Engineer: The target is a DUF1840 domain-containing protein from Gammaproteobacteria, and the binder is a nanobody, numbered sequentially along its chain.

Target sequence: MLVTFETQAHANITMFGEVAVTLLKLMGLSGTVPGALLAADVPAALERLRQAVAEQSDVPLDPAREPAAKDTGEERHVSLGHRALPLIKLLEDAAAAGQNVMWDNP

Starting binder sequence: EVQLVESGGGLVQPGGSLTLSCAASGFTVSDHIMAWYRQAPGKKRELVAGIDEYGYLMYMDSVKGRFTISRDNAKNSVYLQMNSLRAEDTAVYYCARIKDEYAGGRSYTHWGQGTLVTVSS

Backbone model:
């Protein structure tokens, strides 16, 4: 499935549901779709995601290192840290503007 | 300007194979989520497979292990290799580019014209 993150402060960010749920869990959330963060909760979620990305900047999220030609069908040749960057920007803009963030299947 | 042109559909027997192609123009396929959708008569259009701008692949459960999406950036094209075809795979297949908009607008999907795949004994 696809998941779209929305806030009035940023363009929408769409990603595959498996990626989205993983990122939501790194933010300290359940990973349920659809969902929302109230504006007051956005800064804490942003900080949790930033910390998770910082911890993984030197190490792929996939145990089978990034030469993905030998990976299974999960296609894990790109780190989740790199995929988190667009969502981090959306959360930053939402936090700065005091806006809610919502996500749903488009 | 933005165009998606599908080809490769046809009639095949159960267990057969087809390769669908999507030639894109007016944008770079590696900058966007590219996906294959299908729509059977009387059914809702459903996401079959996708590839995002980071190379992450996604498949619906019923096609995992049978279908493979790929991208050729030099040809600005996306492909769907369909193996072990079944009658329930019969549908019009659409190539799609997902374009995000600001909140309050819907994400827009740019669709190709579709190519018909019929799996019949």

Where do they meet?

Analyst: The site centres on a target strand carrying T14 and F16. The binder's CDR3 loop follows that strand and the preceding loop around target N12. CDR2 covers target F16 and reaches the helical residues E18, V19 and R83. All structures and outcomes here are computed, with no experiment behind them.

Engineer: Taking the start as our working design, how would you characterise the substitutions I51Y, E101N and Y102T together?

Analyst: Neutral: predicted binding is about the same, so the working design stays. Position 51 in CDR2 only grazes target F16 with either side chain. In CDR3, N101 loses the backbone hydrogen bond to target N12, and the smaller T102 keeps target A11 but releases H10. The contacts don't explain why these losses cost so little.

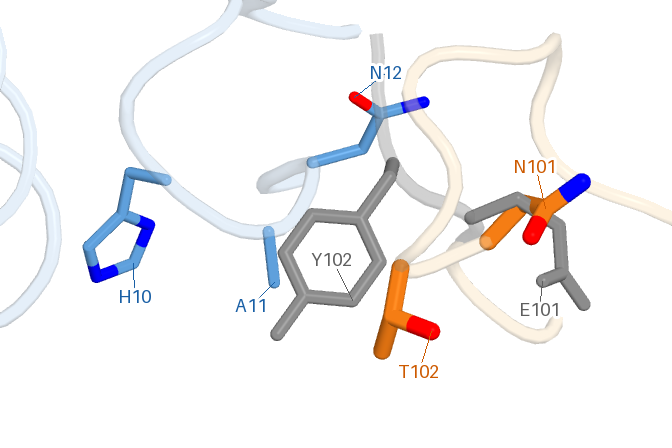
Y102T and E101N beside target H10, A11 and N12, with old side chains gray, new ones orange and target residues blue. Dashes in these pictures mark polar contacts in a single prediction; the description keeps to bonds found in a majority of the models.

Engineer: Do Y56W, I98H and S107T push affinity up or down?

Analyst: Neither direction, the prediction suggests, and none is kept. In CDR2, W56 still covers target F16 and V19 but loses the tyrosine's contact with R83 and hydrogen bond to E18. In CDR3, H98 gives up target T14, while T107 gains hydrogen bonds to target T4 and T14. Gains and losses may cancel.

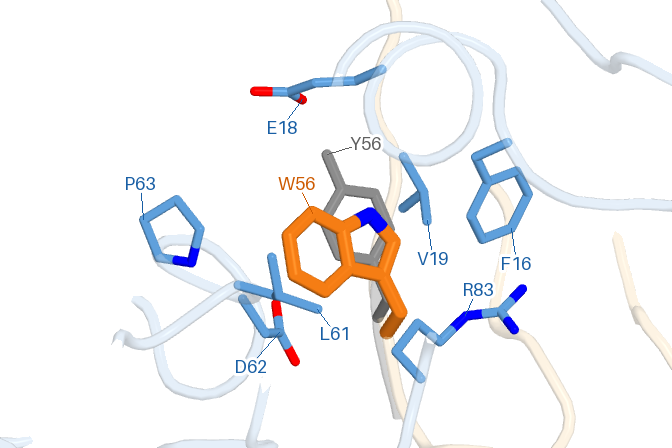
Y56W among target residues including F16, E18, V19 and R83.

Engineer: What would you expect from G50I, E101Q and Y102N?

Analyst: Expect weaker binding, likely. Beforehand, binder G50 lies just beside target F16, while E101 and Y102 engage the target loop from H10 to N12. The variant has no reliable placement, so its contacts are unknown. Isoleucine may crowd a space that suits glycine.

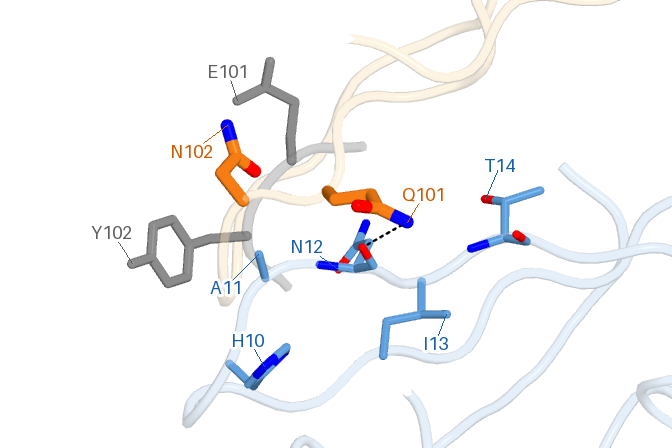
E101Q and Y102N beside target H10 through T14.

Engineer: Does binding get worse or better with M58W and E101G?

Analyst: Far better, by prediction, and this becomes the working design. In CDR2, the broad W58 ring keeps methionine's contact with target F16 and adds M1. G101 retains the backbone bond to target N12, which needs no side chain. The pose shifts, bringing binder A103 onto target H10 and binder Y102 off target A11. Either wider packing or a more flexible loop could be responsible.

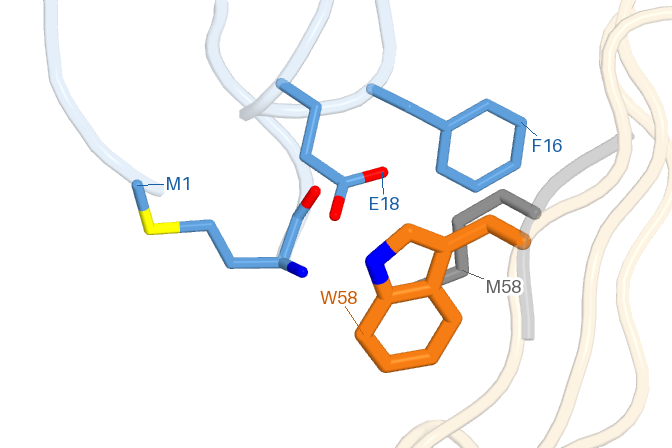
M58W with target M1, F16 and E18.

Engineer: What follows from W58S, G101T and A103D?

Analyst: Decline, in predicted binding. The small S58 keeps target F16 and hydrogen-bonds to E18, but loses M1. T101 preserves the backbone bond, while the charged D103 leaves target H10 as the pose shifts. Lost nonpolar packing plausibly outweighs the new polar contact.

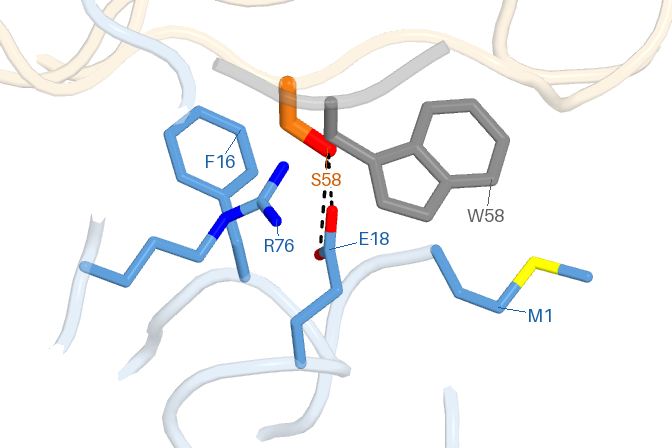
W58S with target M1, F16, E18 and R76.

Engineer: Characterise the effect of D100T.

Analyst: Unfavourable: modelled binding suffers. D100 in CDR3 lies along target N12, I13 and T14, hydrogen-bonding to both the backbone and side chain of T14. Threonine merely rests against T14. The pose moves, and binder G105 and S107 lose their bonds to target N12, suggesting that the carboxylate anchors the surrounding loop.

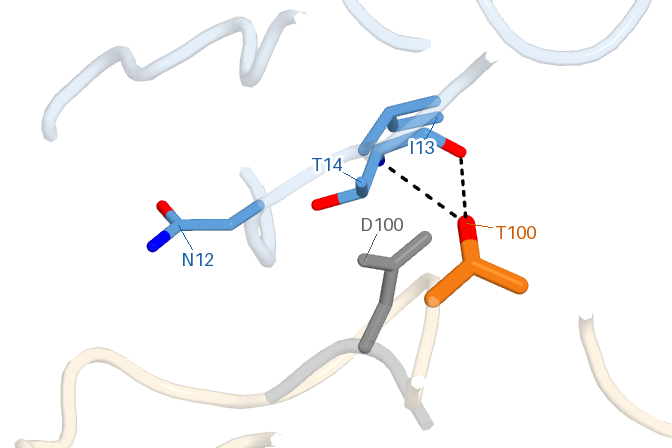
D100T with target N12, I13 and T14.

Engineer: Does G101S move affinity up or down?

Analyst: Down, in the prediction. Glycine's backbone bond to target N12 disappears, and serine only brushes A11 and N12. Glutamate and threonine both make that bond in other designs, so size alone is no explanation. Glycine may simply adopt the required backbone shape more easily.

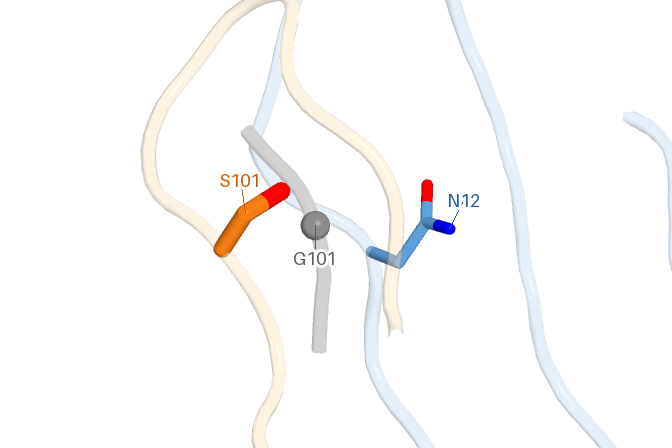
G101S beside target N12.

Engineer: What should I expect with Y54T, G55T and S107H?

Analyst: Expect much weaker binding, with no dependable pose. In the working design, Y54 in CDR2 lies against target H82 and R83, G55 sits near target E75, and S107 hydrogen-bonds to target N12. Removing the ring, stiffening CDR2 or replacing the small hydroxyl side chain could each contribute.

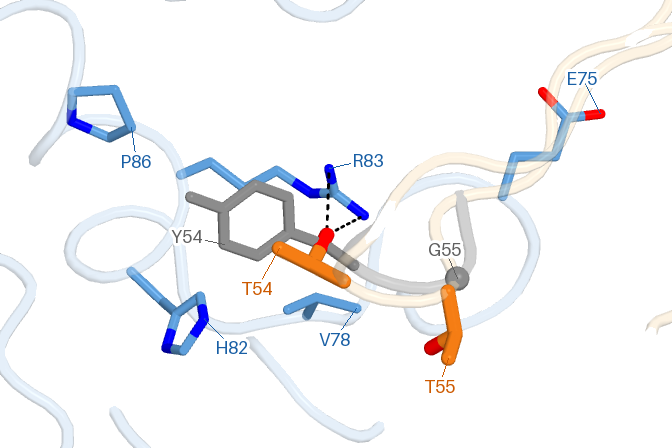
Y54T and G55T with target E75, V78, H82, R83 and P86.

Engineer: Is binding worse or better with I51L, D52T and I98V?

Analyst: Far worse, the prediction says, and the new contacts are uncertain. Binder D52 in CDR2 touches target F16 and forms a salt bridge with R83, which neutral threonine cannot reproduce. Valine also shortens binder I98, which rests on target L2 and T14. Binder I51 has little contact to lose, though its share cannot be separated.

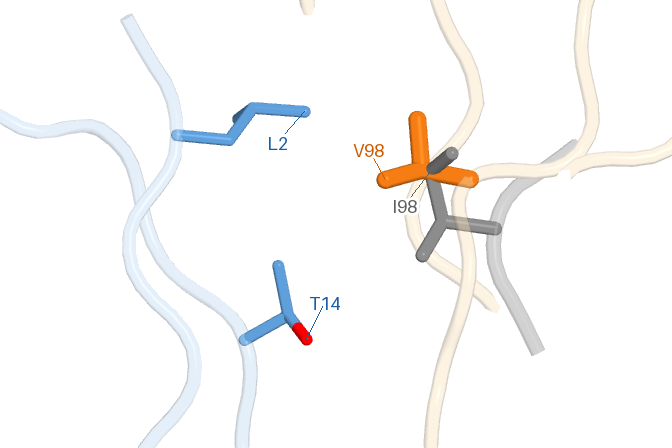
I98V with target L2 and T14.

Engineer: Sum up the consequence of T109F.

Analyst: Improvement, as computed, and F109 joins the working design. Neither threonine nor phenylalanine at this CDR3 position holds a steady target contact here, and binder Y56 loses its packing on target R83. The contacts don't explain the gain.

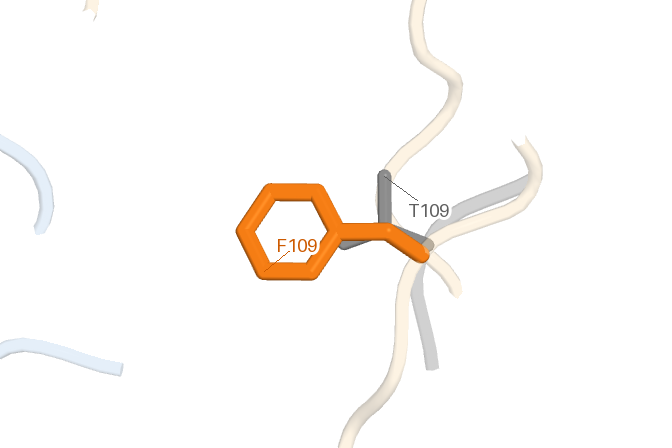
T109F, with no target residue close enough to be drawn.

Engineer: How would you characterise G50F with G104H?

Analyst: Strongly unfavourable: predicted binding suffers, and no convincing pose emerges. Both glycines lie at the edge of contact, G50 by target F16 and G104 by target T7 and Q8. Rings at these positions may clash or distort the binder's loops.

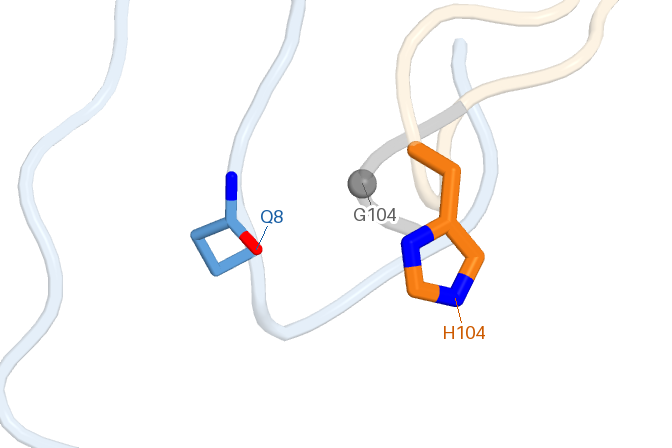
G104H near target Q8, with the variant laid onto the earlier design's pose.

Engineer: Which way do D52K and I98L push affinity?

Analyst: Sharply down, as modelled, leaving the binder without a clear placement. Lysine puts a positive charge where aspartate pairs with target R83, so repulsion is plausible. Leucine also changes the branching of the side chain that fits against target L2 and T14.

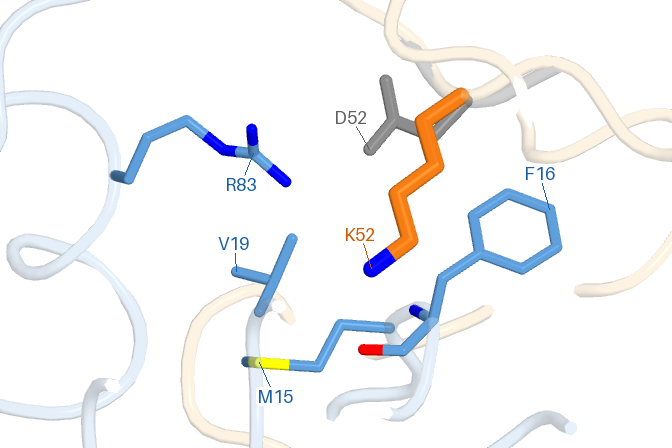
D52K near target M15, F16, V19 and R83, with the variant laid onto the earlier design's pose.

Engineer: What would you expect from Y54W and G101R?

Analyst: Expect far weaker binding. Yet W54 touches target V78, H82 and R83 just as tyrosine does, and R101 keeps the backbone bond to target N12. Binder S107 switches its hydrogen bonding from target N12 to T4 and T14, hinting at a rearranged CDR3, but the contacts hardly account for so large a drop.

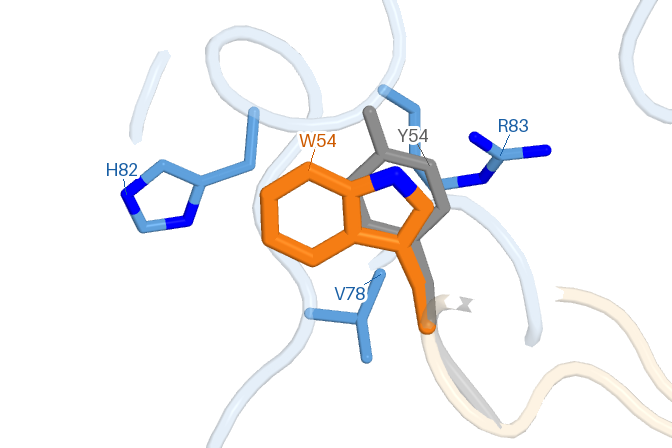
Y54W with target V78, H82 and R83, the old binder laid onto the new pose.

Engineer: Does binding get worse or better with Y56W, W58Y and Y102V?

Analyst: Better, by prediction, and all three enter the working design. W56 keeps target F16 and V19, adds H77, L80 and R83, and hydrogen-bonds to the V78 backbone. Nearby, binder Y54 gains a backbone bond to target V78 and contact with P86. Y58 holds target F16 but drops the bond that W58 has by now formed with target E18. Position 102 stays marginal.

The large indole at 56, with its hydrogen-bond donor, seems well suited to this partly nonpolar patch. However, it makes none of these extra contacts in the design with I98H and S107T, so context appears to matter.

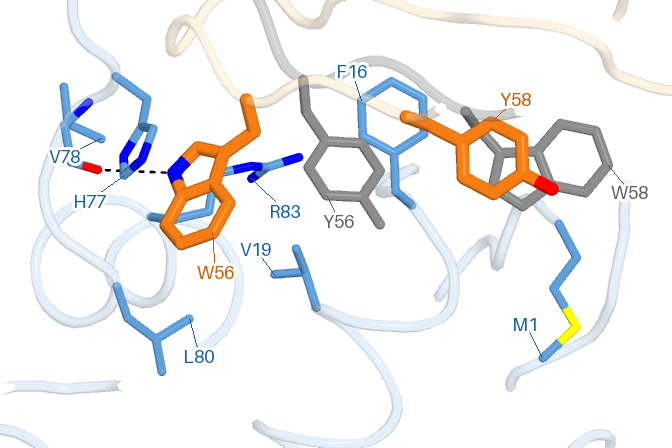
Y56W and W58Y with target M1, F16, V19, H77, V78, L80 and R83.

Engineer: Briefly, what comes of G50L?

Analyst: A steep decline in predicted binding. Glycine at this CDR2 position only skims target F16, and with leucine the binder has no trustworthy pose. This lone substitution agrees with the designs carrying isoleucine or phenylalanine here: there is probably no room for a bulky side chain.

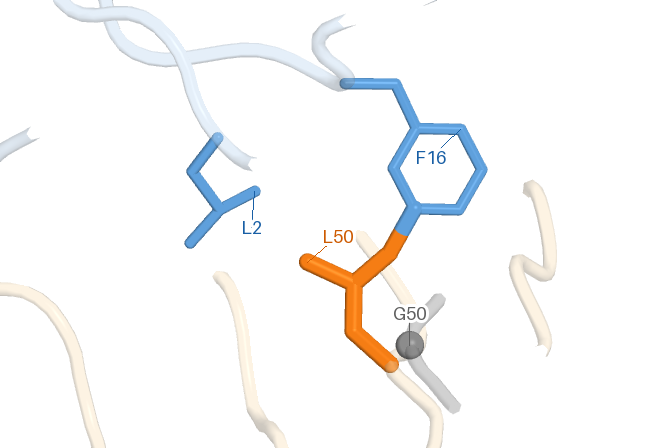
G50L near target L2 and F16.

Engineer: Characterise the effect of W56Y with A103D.

Analyst: Very unfavourable: modelled binding suffers badly. Y56 bonds to target E18 again but loses H77, V78, L80 and R83, and binder Y54 loses its added contacts. D103 also leaves target H10. This supports tryptophan at 56, although A103D may share the blame.

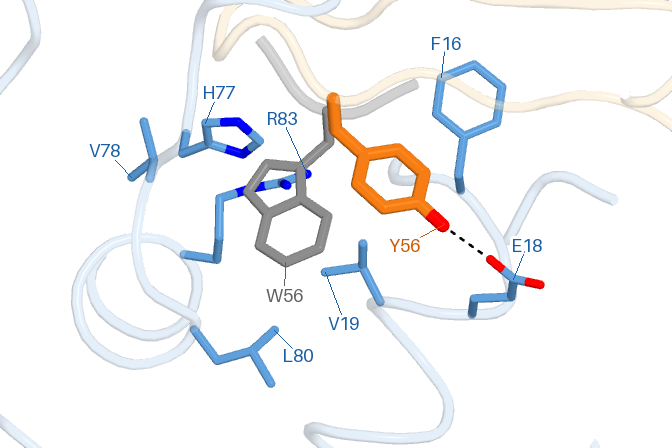
W56Y with target F16, E18, V19, H77, V78, L80 and R83.

Engineer: Do V102G and F109L send affinity up or down?

Analyst: Down, as computed. Position 102 stays at the fringe of target H10, A11 and N12 either way. In the working design, F109 now rests against target L2 and P106, and the smaller leucine holds neither. The ring's reach to these nonpolar residues may matter, though another glycine could also loosen CDR3.

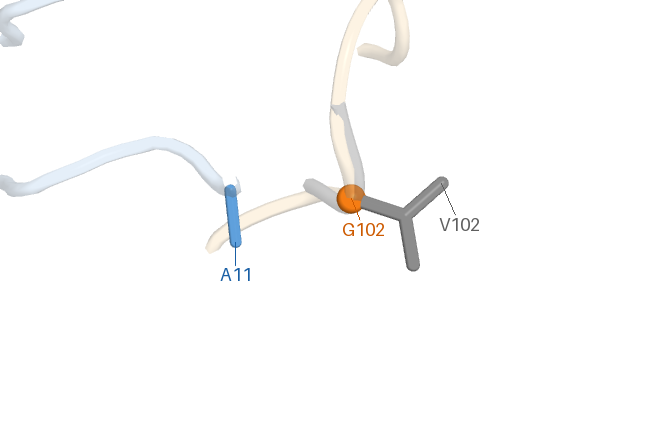
V102G beside target A11.

Engineer: What would you expect from D52K and I98L on the present working design?

Analyst: Expect far weaker binding, as before. Binder D52 still pairs with target R83, binder I98 still fits against target L2 and T14, and replacing both again leaves the placement unresolved. Charge reversal is a plausible cause, but neither substitution is tried alone.

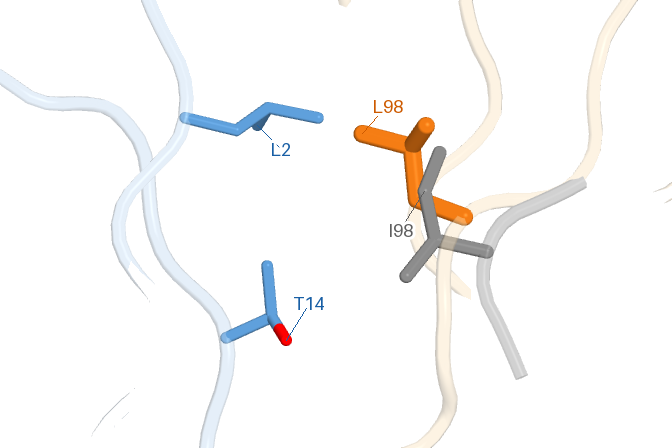
I98L near target L2 and T14, with the variant laid onto the earlier design's pose.

Engineer: Which design ranks best overall?

Analyst: The one carrying Y56W, M58Y, E101G, Y102V and T109F relative to the start. It is predicted to bind far better than the starting design, and its interface is modelled with confidence.

Final binder sequence: EVQLVESGGGLVQPGGSLTLSCAASGFTVSDHIMAWYRQAPGKKRELVAGIDEYGWLYYMDSVKGRFTISRDNAKNSVYLQMNSLRAEDTAVYYCARIKDGVAGGRSYFHWGQGTLVTVSS

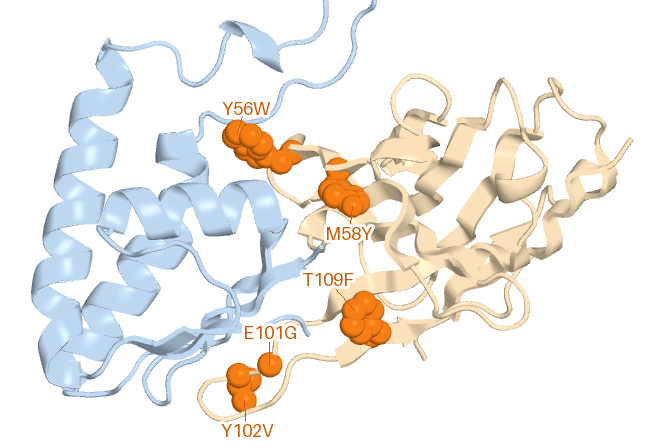
The whole final complex, with the target pale blue, the binder pale orange and side chains that differ from the start as orange spheres.

Engineer: So what does this target want from a binder?

Analyst: The predictions favor an aromatic CDR2 around an acidic residue. Binder W56 spans target F16, V19 and the stretch from H77 to R83, Y54 lies against target V78, R83 and P86, a ring at 58 covers target F16, and D52 pairs with target R83. In CDR3, they favor aspartate at 100 to hydrogen-bond with target T14, and glycine at 101, which joins G105 and S107 in bonding to target N12. Nonpolar I98 and F109, with I33 from CDR1, gather around target L2.

The clearest things to avoid, each predicted to weaken binding on its own, are bulk at binder position 50, threonine at 100 and serine at 101. Designs that replace binder D52, Y54 or I98, or put aspartate at 103, never improve, though each carries other substitutions that may share the cost.